# Side-chain swaps in a minibinder against RutC family protein YoaB

A tryptophan at the end of a helix marks the binding site on the target, RutC family protein YoaB. Beside it lies an alanine-rich helical surface bordered by charged residues. All structures here, and the effect of every swap, are computed predictions rather than measurements.

Target sequence: MTIVRIDAEARWSDVVIHNNTLYYTGVPENLDADAFEQTANTLAQIDAVLEKQGSNKSSILDATIFLADKNDFAAMNKAWDAWVVAGHAPVRCTVQAGLMNPKYKVEIKIVAAV

Starting 70-residue minibinder: GPIFASPSPEKVALADRFARSIKESAKANPKFDPNDPDSLEPYVAFREVAAKTFGVEFDADAMAALLKED

Co-folded model of the target and the binder:
Amino acid sequence: MTIVRIDAEARWSDVVIHNNTLYYTGVPENLDADAFEQTANTLAQIDAVLEKQGSNKSSILDATIFLADKNDFAAMNKAWDAWVVAGHAPVRCTVQAGLMNPKYKVEIKIVAAV
Amino acid sequence: GPIFASPSPEKVALADRFARSIKESAKANPKFDPNDPDSLEPYVAFREVAAKTFGVEFDADAMAALLKED
């Protein structure tokens, strides 16, 4: 099985694909926005990454959501609930964590079928 | 590129598919009520952010109309 690395750099790859499985971590681009908008931006980027590989959000197997502030849980879920398709939700874990860019309110790590 | 370039056809197509995917998410949600503005608001707000992400214009009335269609 061939490992495909997209936009590989010295310390990380942007996307890794192996055994029809895609690995990606999304971070927000809208650094001054609130948690709802940062979550929506990150989920839109995930959709674009999946589409380039012929996949879609219904093929996500696992999503780990990191929140800088646990009080942003409701705002994050407002964006998630507008995005997710009932019956096709991935396994999901949400944790509070210090993020390495202080403007990040959210990061989302996914594993998806492709 | 051009000083006042339109968004690429690829980004426009992705934005259109994303708008329809949001409609699918709304229709799958048993709590969604297209006649309730508060029920529409999260989907319209999400679509606005997605439009900014893809660098395309956003029309809130068009998105609301799409969400109200069968």

Binder helix 1 runs past target Glu51, Asp47 and Lys57 to the tryptophan, Trp83. Binder helix 2 lays Phe46, Val49 and Phe54 across the surface around target Ala40 and Ala44. Swaps always refer to the binder, and each variant is made from and compared with the template, the best design up to that point.

## F46M

Binder Phe46 rests against target Ala40, Leu43, Ala79, Ala82 and Trp83. Variant F46M gives a gain in predicted affinity and becomes the template. Methionine trades target Leu43 for Phe36, while binder Ser21 gains hydrogen bonds to target Asp47 and Lys57, and binder Ile22 reaches Trp83. The flexible side chain may let helix 1 settle differently.

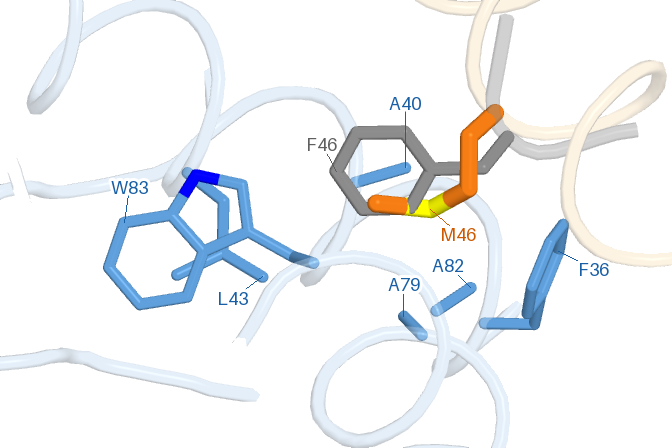
F46M, with the old side chain in gray, the new one in orange, and target residues including Phe36, Leu43 and Trp83 in blue. Only one of the repeated predictions is pictured each time, with dashes for its possible hydrogen bonds; the text goes by what most predictions agree on, which may be fewer bonds.

## S21V

Binder Ser21, on helix 1, hydrogen-bonds to target Asp47 and Lys57. S21V leaves the design a far weaker predicted binder, and serine stays. The variant cannot be placed reliably on the target. Valine lacks a hydroxyl, and its branched side chain may fit poorly at this close polar contact.

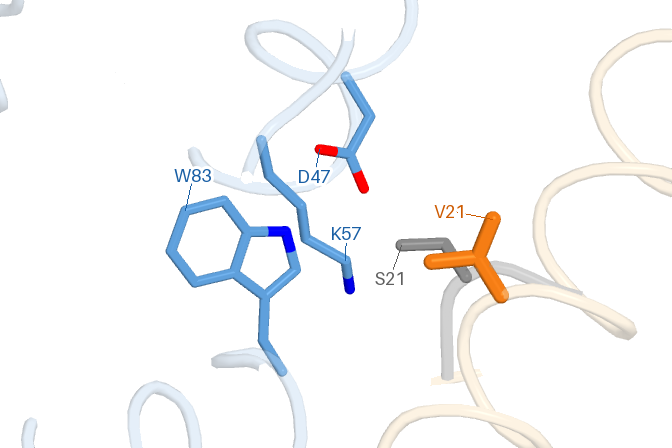
S21V beside target Asp47, Lys57 and Trp83.

## R17K, E24Y and M46A

Binder Arg17 forms a salt bridge with target Glu51, binder Glu24 touches target Val85, and binder Met46 covers the patch beside target Trp83. With the template as the baseline, these swaps sharply lower predicted affinity and are dropped. Lys17 and Tyr24 keep their predecessors' contacts, but Ala46 only grazes the patch. Lost nonpolar packing is the likeliest cause, although M46A is not tested alone.

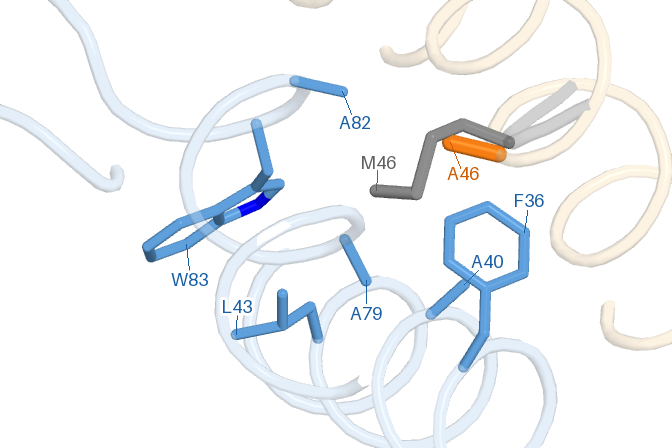
M46A among target Phe36, Ala40, Ala82 and Trp83.

## A5E, S8N and M46F

Binder Ala5 and Ser8 are loop residues without lasting target contacts, whereas Met46 reaches from target Phe36 to Trp83. This variant shows a large loss of predicted affinity, and the template stands. Phe46 regains target Leu43, while binder Ser21 loses the hydrogen bonds that arrived with methionine. That fits a reversal of F46M, but the loop swaps may contribute.

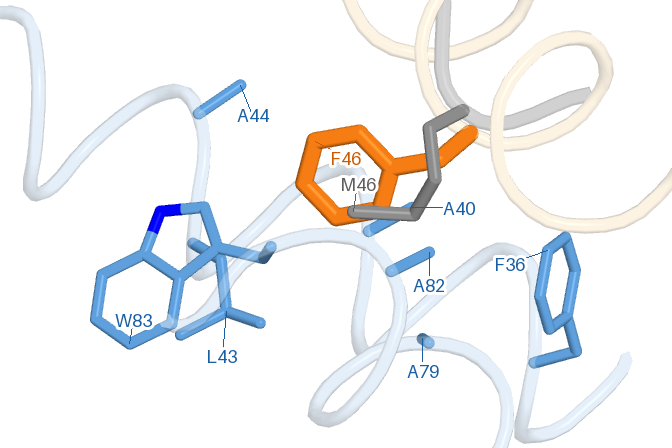
M46F among target Ala40, Leu43, Ala79 and Trp83.

## E10N, R17P and S25H

On binder helix 1, Glu10 has no regular partner, Arg17 pairs with target Glu51, and Ser25 lies against target Trp83 while hydrogen-bonding to the neighboring backbone. The swaps leave a far weaker predicted binder and are discarded. No dependable arrangement of the complex emerges. Proline may disrupt the helix and histidine may crowd the target backbone, but their effects cannot be separated.

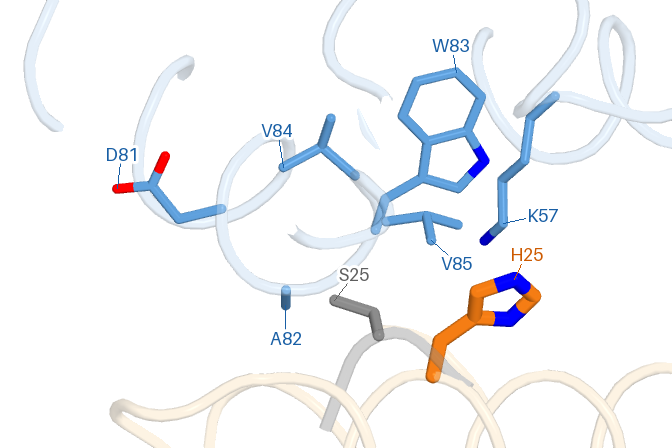
S25H near target Lys57, Ala82, Trp83 and Val84.

## E24A, S25A and M46L

Binder Glu24 and Ser25 meet the target stretch from Ala82 to Val85, and binder Met46 occupies the adjacent nonpolar patch. Relative to the template, the combination lowers predicted affinity and is not retained. Ala24 releases target Val85, Ala25 loses the backbone hydrogen bonds, and Leu46 misses target Phe36 and Ala79. Any of these losses could contribute.

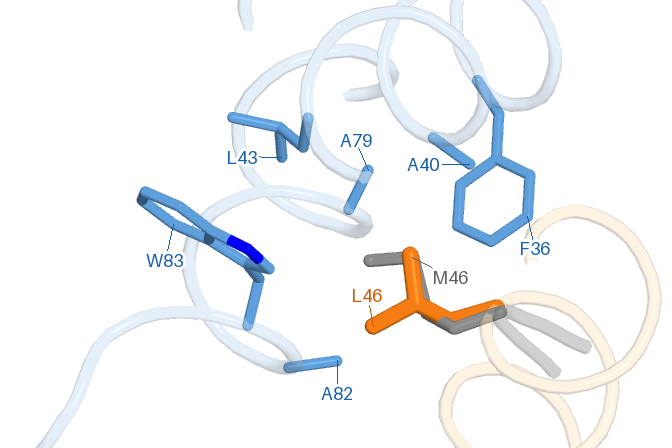
M46L among target Phe36, Ala40, Ala79 and Trp83.

## T53Y

Binder Thr53, on helix 2, hydrogen-bonds to target Asn41. Variant T53Y is at parity in predicted affinity, so the template keeps threonine. Tyrosine lies against target Glu29, Asn41 and Gln45, and this broader packing may offset the lost hydrogen bond.

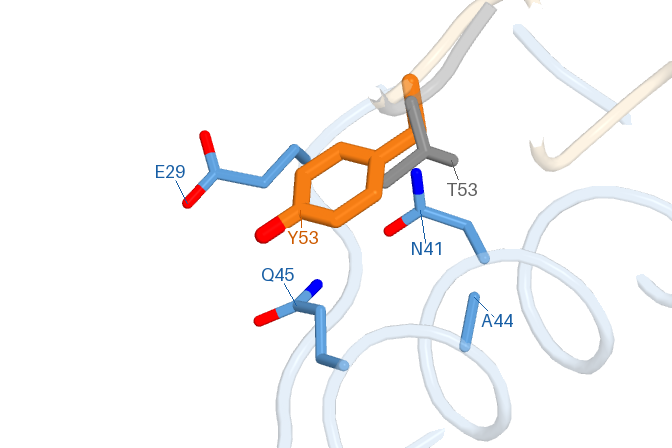
T53Y beside target Glu29, Asn41, Ala44 and Gln45.

## I22V

Binder Ile22, on helix 1, leans on target Trp83. I22V leaves an equally good predicted binder, and the template is unchanged. The shorter valine only brushes target Lys57 and Ala82, suggesting that the tryptophan contact from this position adds little.

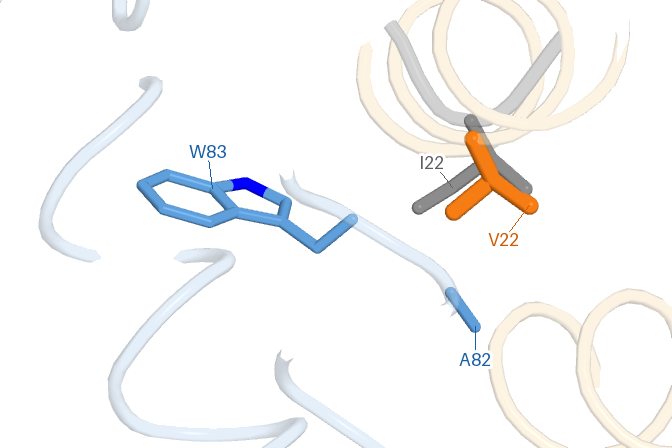
I22V next to target Ala82 and Trp83.

## F18I

Binder Phe18, on helix 1, contacts target Ala44, Asp47 and Trp83. Against the template, F18I raises predicted affinity and is carried forward with Met46. Isoleucine touches only Asp47, but binder Ser25 gains a hydrogen bond to target Lys57 and binder Thr53 meets target Ala44. Other contacts lapse, including the bond from binder Ser21 to Asp47. A smaller side chain may let the helices seat more comfortably.

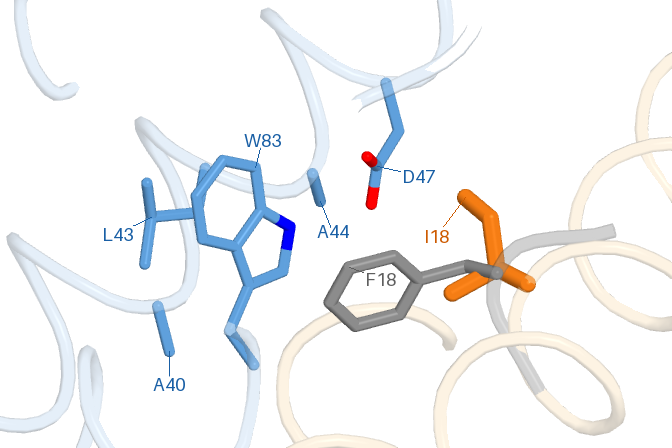
F18I facing target Ala44, Asp47 and Trp83.

## E41W

Binder Glu41, on helix 2, forms a salt bridge with target Lys78. Variant E41W brings a large loss of predicted affinity, so glutamate remains. Tryptophan lies against target Phe36 and Lys78, while helix 1 loses contacts with target Lys57, Trp83 and Val85. The added bulk apparently cannot replace the charge pair and may shift the whole binder.

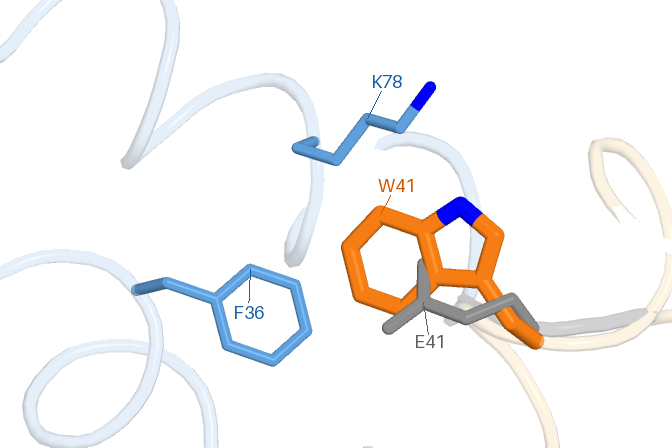
E41W beside target Phe36 and Lys78.

## S25F

Binder Ser25 hydrogen-bonds to target Lys57 and to the backbone of target Trp83. S25F leaves a much weaker predicted binder and is set aside. Its placement on the target is uncertain. A phenyl ring cannot make the hydroxyl's bonds and probably lacks room so near the target backbone.

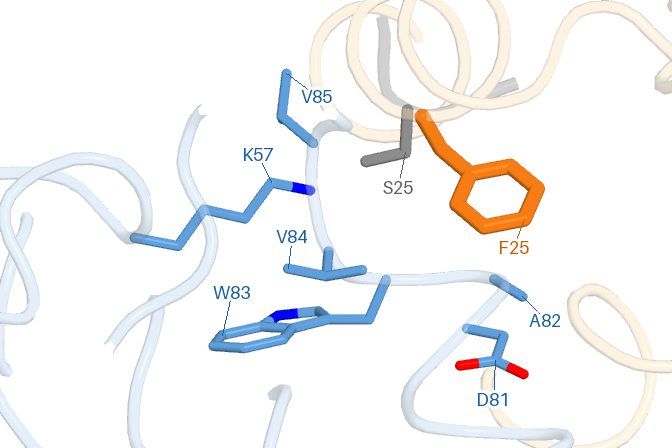
S25F laid onto the template's pose, near target Lys57, Trp83 and Val84.

## R17A

Binder Arg17 lies along target Glu51 and pairs with its charge. R17A keeps predicted affinity at the template's baseline and is not adopted. Alanine makes no lasting contact, while binder Leu14 now touches Glu51. The salt bridge appears dispensable, perhaps because water competes for it or because the leucine compensates.

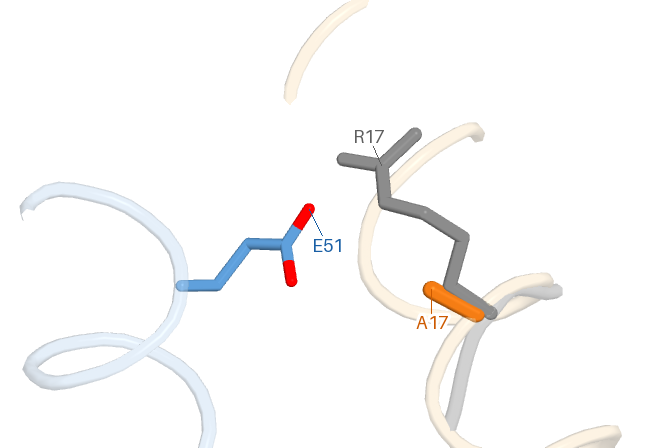
R17A opposite target Glu51.

## A15S, M46F and L66F

Binder Ala15 on helix 1 and Leu66 on helix 3 make no persistent target contact, while Met46 touches target Phe36, Ala40, Ala79 and Trp83. The variant shows parity in predicted affinity, and the template holds. Phe46 exchanges Phe36 for target Leu43 and Ala82, and the other new residues stay unengaged. Phenylalanine may be easier to accommodate now that binder position 18 is smaller, though the accompanying swaps cloud the comparison.

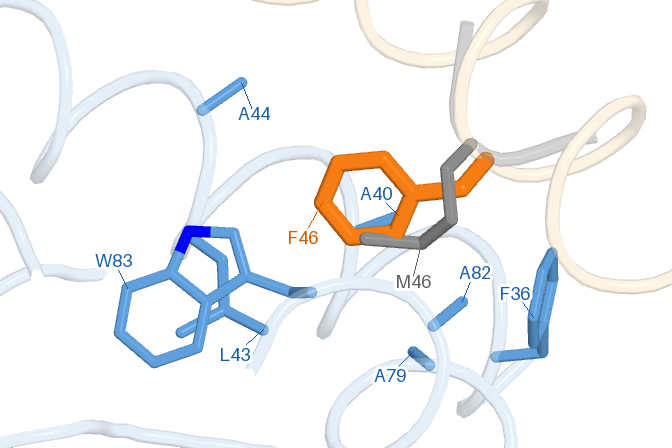
M46F among target Phe36, Leu43, Ala82 and Trp83.

## I18W

Binder Ile18 rests on target Asp47. I18W leaves the design a far weaker predicted binder, and isoleucine stays. Tryptophan contacts target Ala44, Asp47 and Trp83 and hydrogen-bonds to Asp47, but binder Glu24, Thr53 and Phe54 each lose packing. The large ring may wedge the surfaces apart even as it gains contacts of its own.

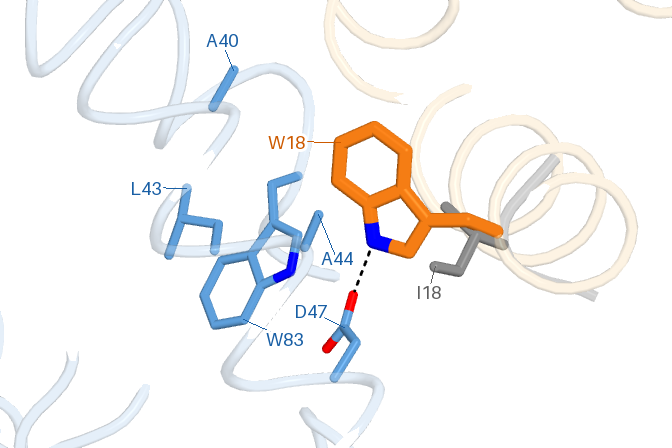
I18W facing target Ala44, Asp47 and Trp83.

## P7D, M46F and R47M

Binder Pro7, in a loop, and Arg47, on helix 2, have no regular target partners, while Met46 sits between target Phe36 and Trp83. With the template as the baseline, these swaps raise predicted affinity, and all three are carried forward. Phe46 contacts target Ala40, Leu43, Ala79 and Trp83, and binder Ile22 returns to Trp83. Neither Asp7 nor Met47 engages the target steadily, so the contacts do not clearly explain the gain, and no single swap can be credited.

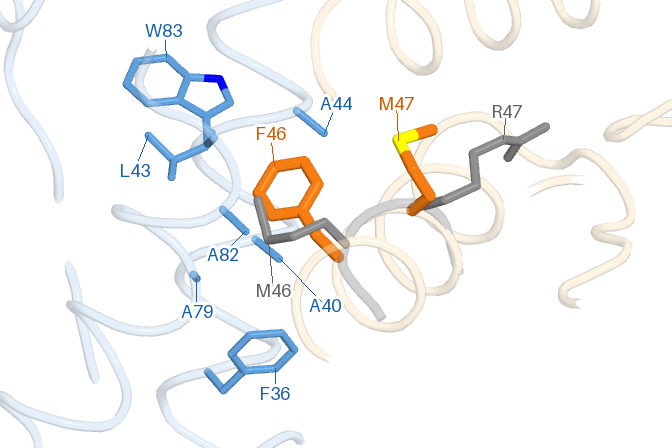
M46F and R47M, with target Ala40, Leu43, Ala79 and Trp83.

## K31D

Binder Lys31 lies in a loop without sustained target contact. Variant K31D gives parity in predicted affinity, and lysine is kept. Aspartate also finds no partner, which probably explains why the charge reversal is tolerated.

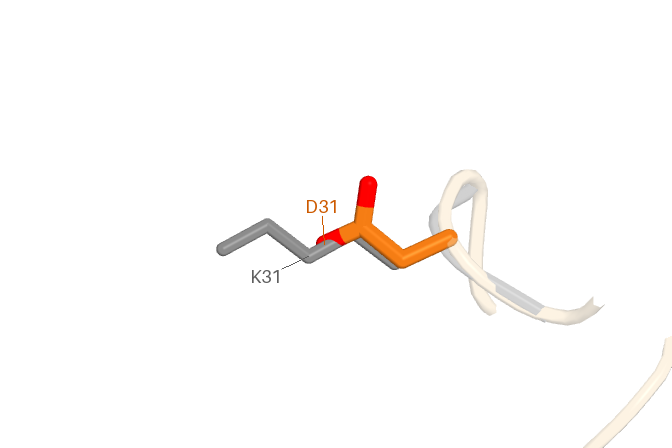
K31D, with no target residue close enough to be drawn.

## I22K, F46E and F54D

Binder Ile22 and Phe46 both touch target Trp83, and binder Phe54 covers target Ala44 and Ala48. The swaps leave a far weaker predicted binder and are dropped. The complex has no reliable predicted geometry. Burying charges against nonpolar surface is probably too costly, although each swap's share is unknown.

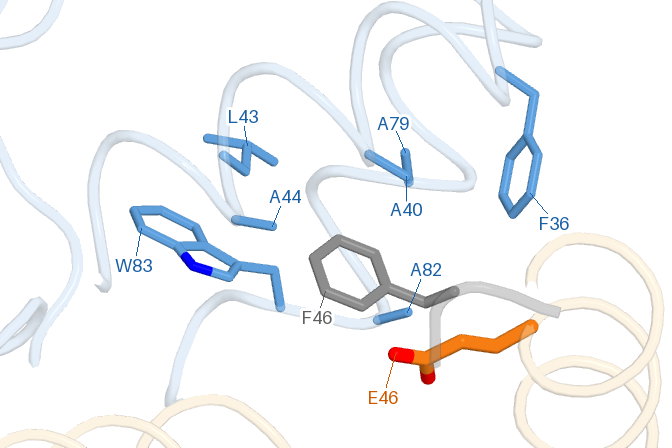
F46E laid onto the template's pose, among target Ala40, Leu43, Ala79 and Trp83.

## I22F

Binder Ile22 sits against target Trp83. Compared with the template, I22F lowers predicted affinity and is not kept. The ring reaches target Ala82 as well as Trp83, but binder Ser21 loses its backbone hydrogen bond to target Lys57, and binder Glu24 and Ser25 lose packing. Since valine is tolerated here, excess bulk is the likely problem.

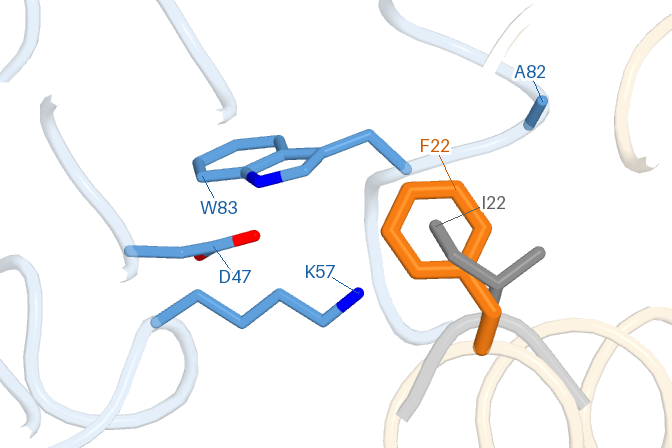
I22F near target Lys57, Ala82 and Trp83.

## L14R, I18Y and F46L

Binder Leu14 touches target Ala48, binder Ile18 touches target Asp47, and binder Phe46 fills the patch beside target Trp83. This variant is at parity in predicted affinity, leaving the template in place. Arg14 forms salt bridges with target Asp47 and Glu51, Tyr18 hydrogen-bonds to Trp83, and Leu46 gives up target Ala40 and Leu43. New polar contacts may balance lost packing, or the smaller leucine may make room for tyrosine.

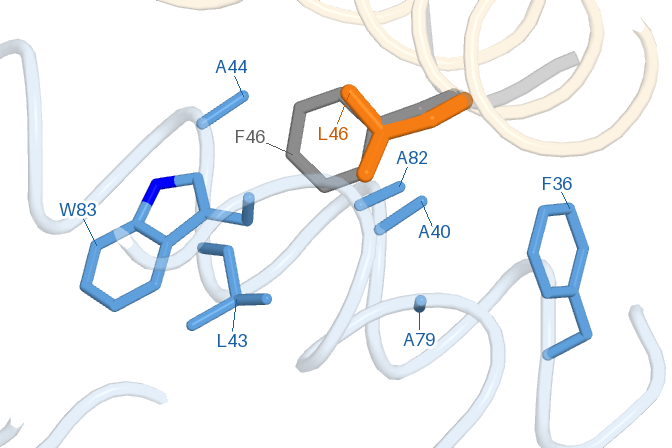
F46L among target Ala40, Leu43, Ala82 and Trp83.

## The design carrying P7D, F18I and R47M

The best design differs from the start by P7D, F18I and R47M, with position 46 back at phenylalanine. It is predicted to bind far better than the starting design, and its interface is modelled with confidence.

Final sequence: GPIFASDSPEKVALADRIARSIKESAKANPKFDPNDPDSLEPYVAFMEVAAKTFGVEFDADAMAALLKED

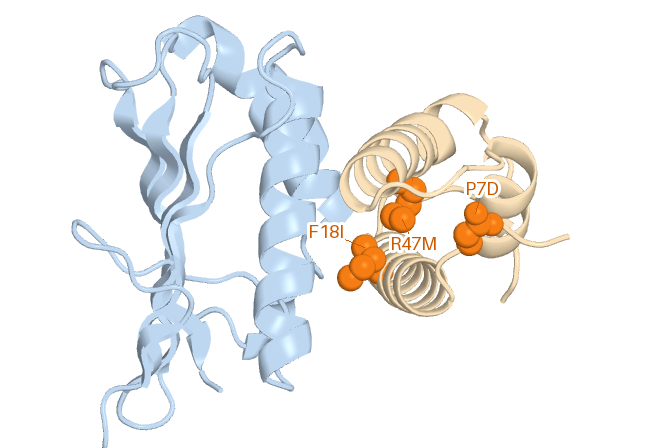
The final complex, with the target in pale blue, the binder in pale orange, and the side chains changed by P7D, F18I and R47M as orange spheres.

## What YoaB wants from a binder

On binder helix 2, the predictions favor a substantial nonpolar residue at position 46, against target Ala40, Ala79 and Trp83. Methionine does better alongside binder Phe18, while phenylalanine serves in the best design, alongside Ile18. Binder Val49 and Phe54 extend this nonpolar face, though neither is tested alone. At binder position 41, glutamate paired with target Lys78 is strongly favored over tryptophan.

On helix 1, the predictions favor small hydrogen-bonding residues, Ser21 and Ser25, facing target Lys57 and the backbone around Trp83. Moderate aliphatic side chains suit positions 18 and 22. There is more latitude at binder positions 17, 31 and 53.

The predictions disfavor valine at 21, tryptophan at 18 and phenylalanine at 22 or 25, along with combinations that cut position 46 to alanine, put proline in helix 1 or bring charge onto the nonpolar face. Extra contacts from a larger side chain appear to be a poor trade when they disturb the hydrogen bonds and packing around it.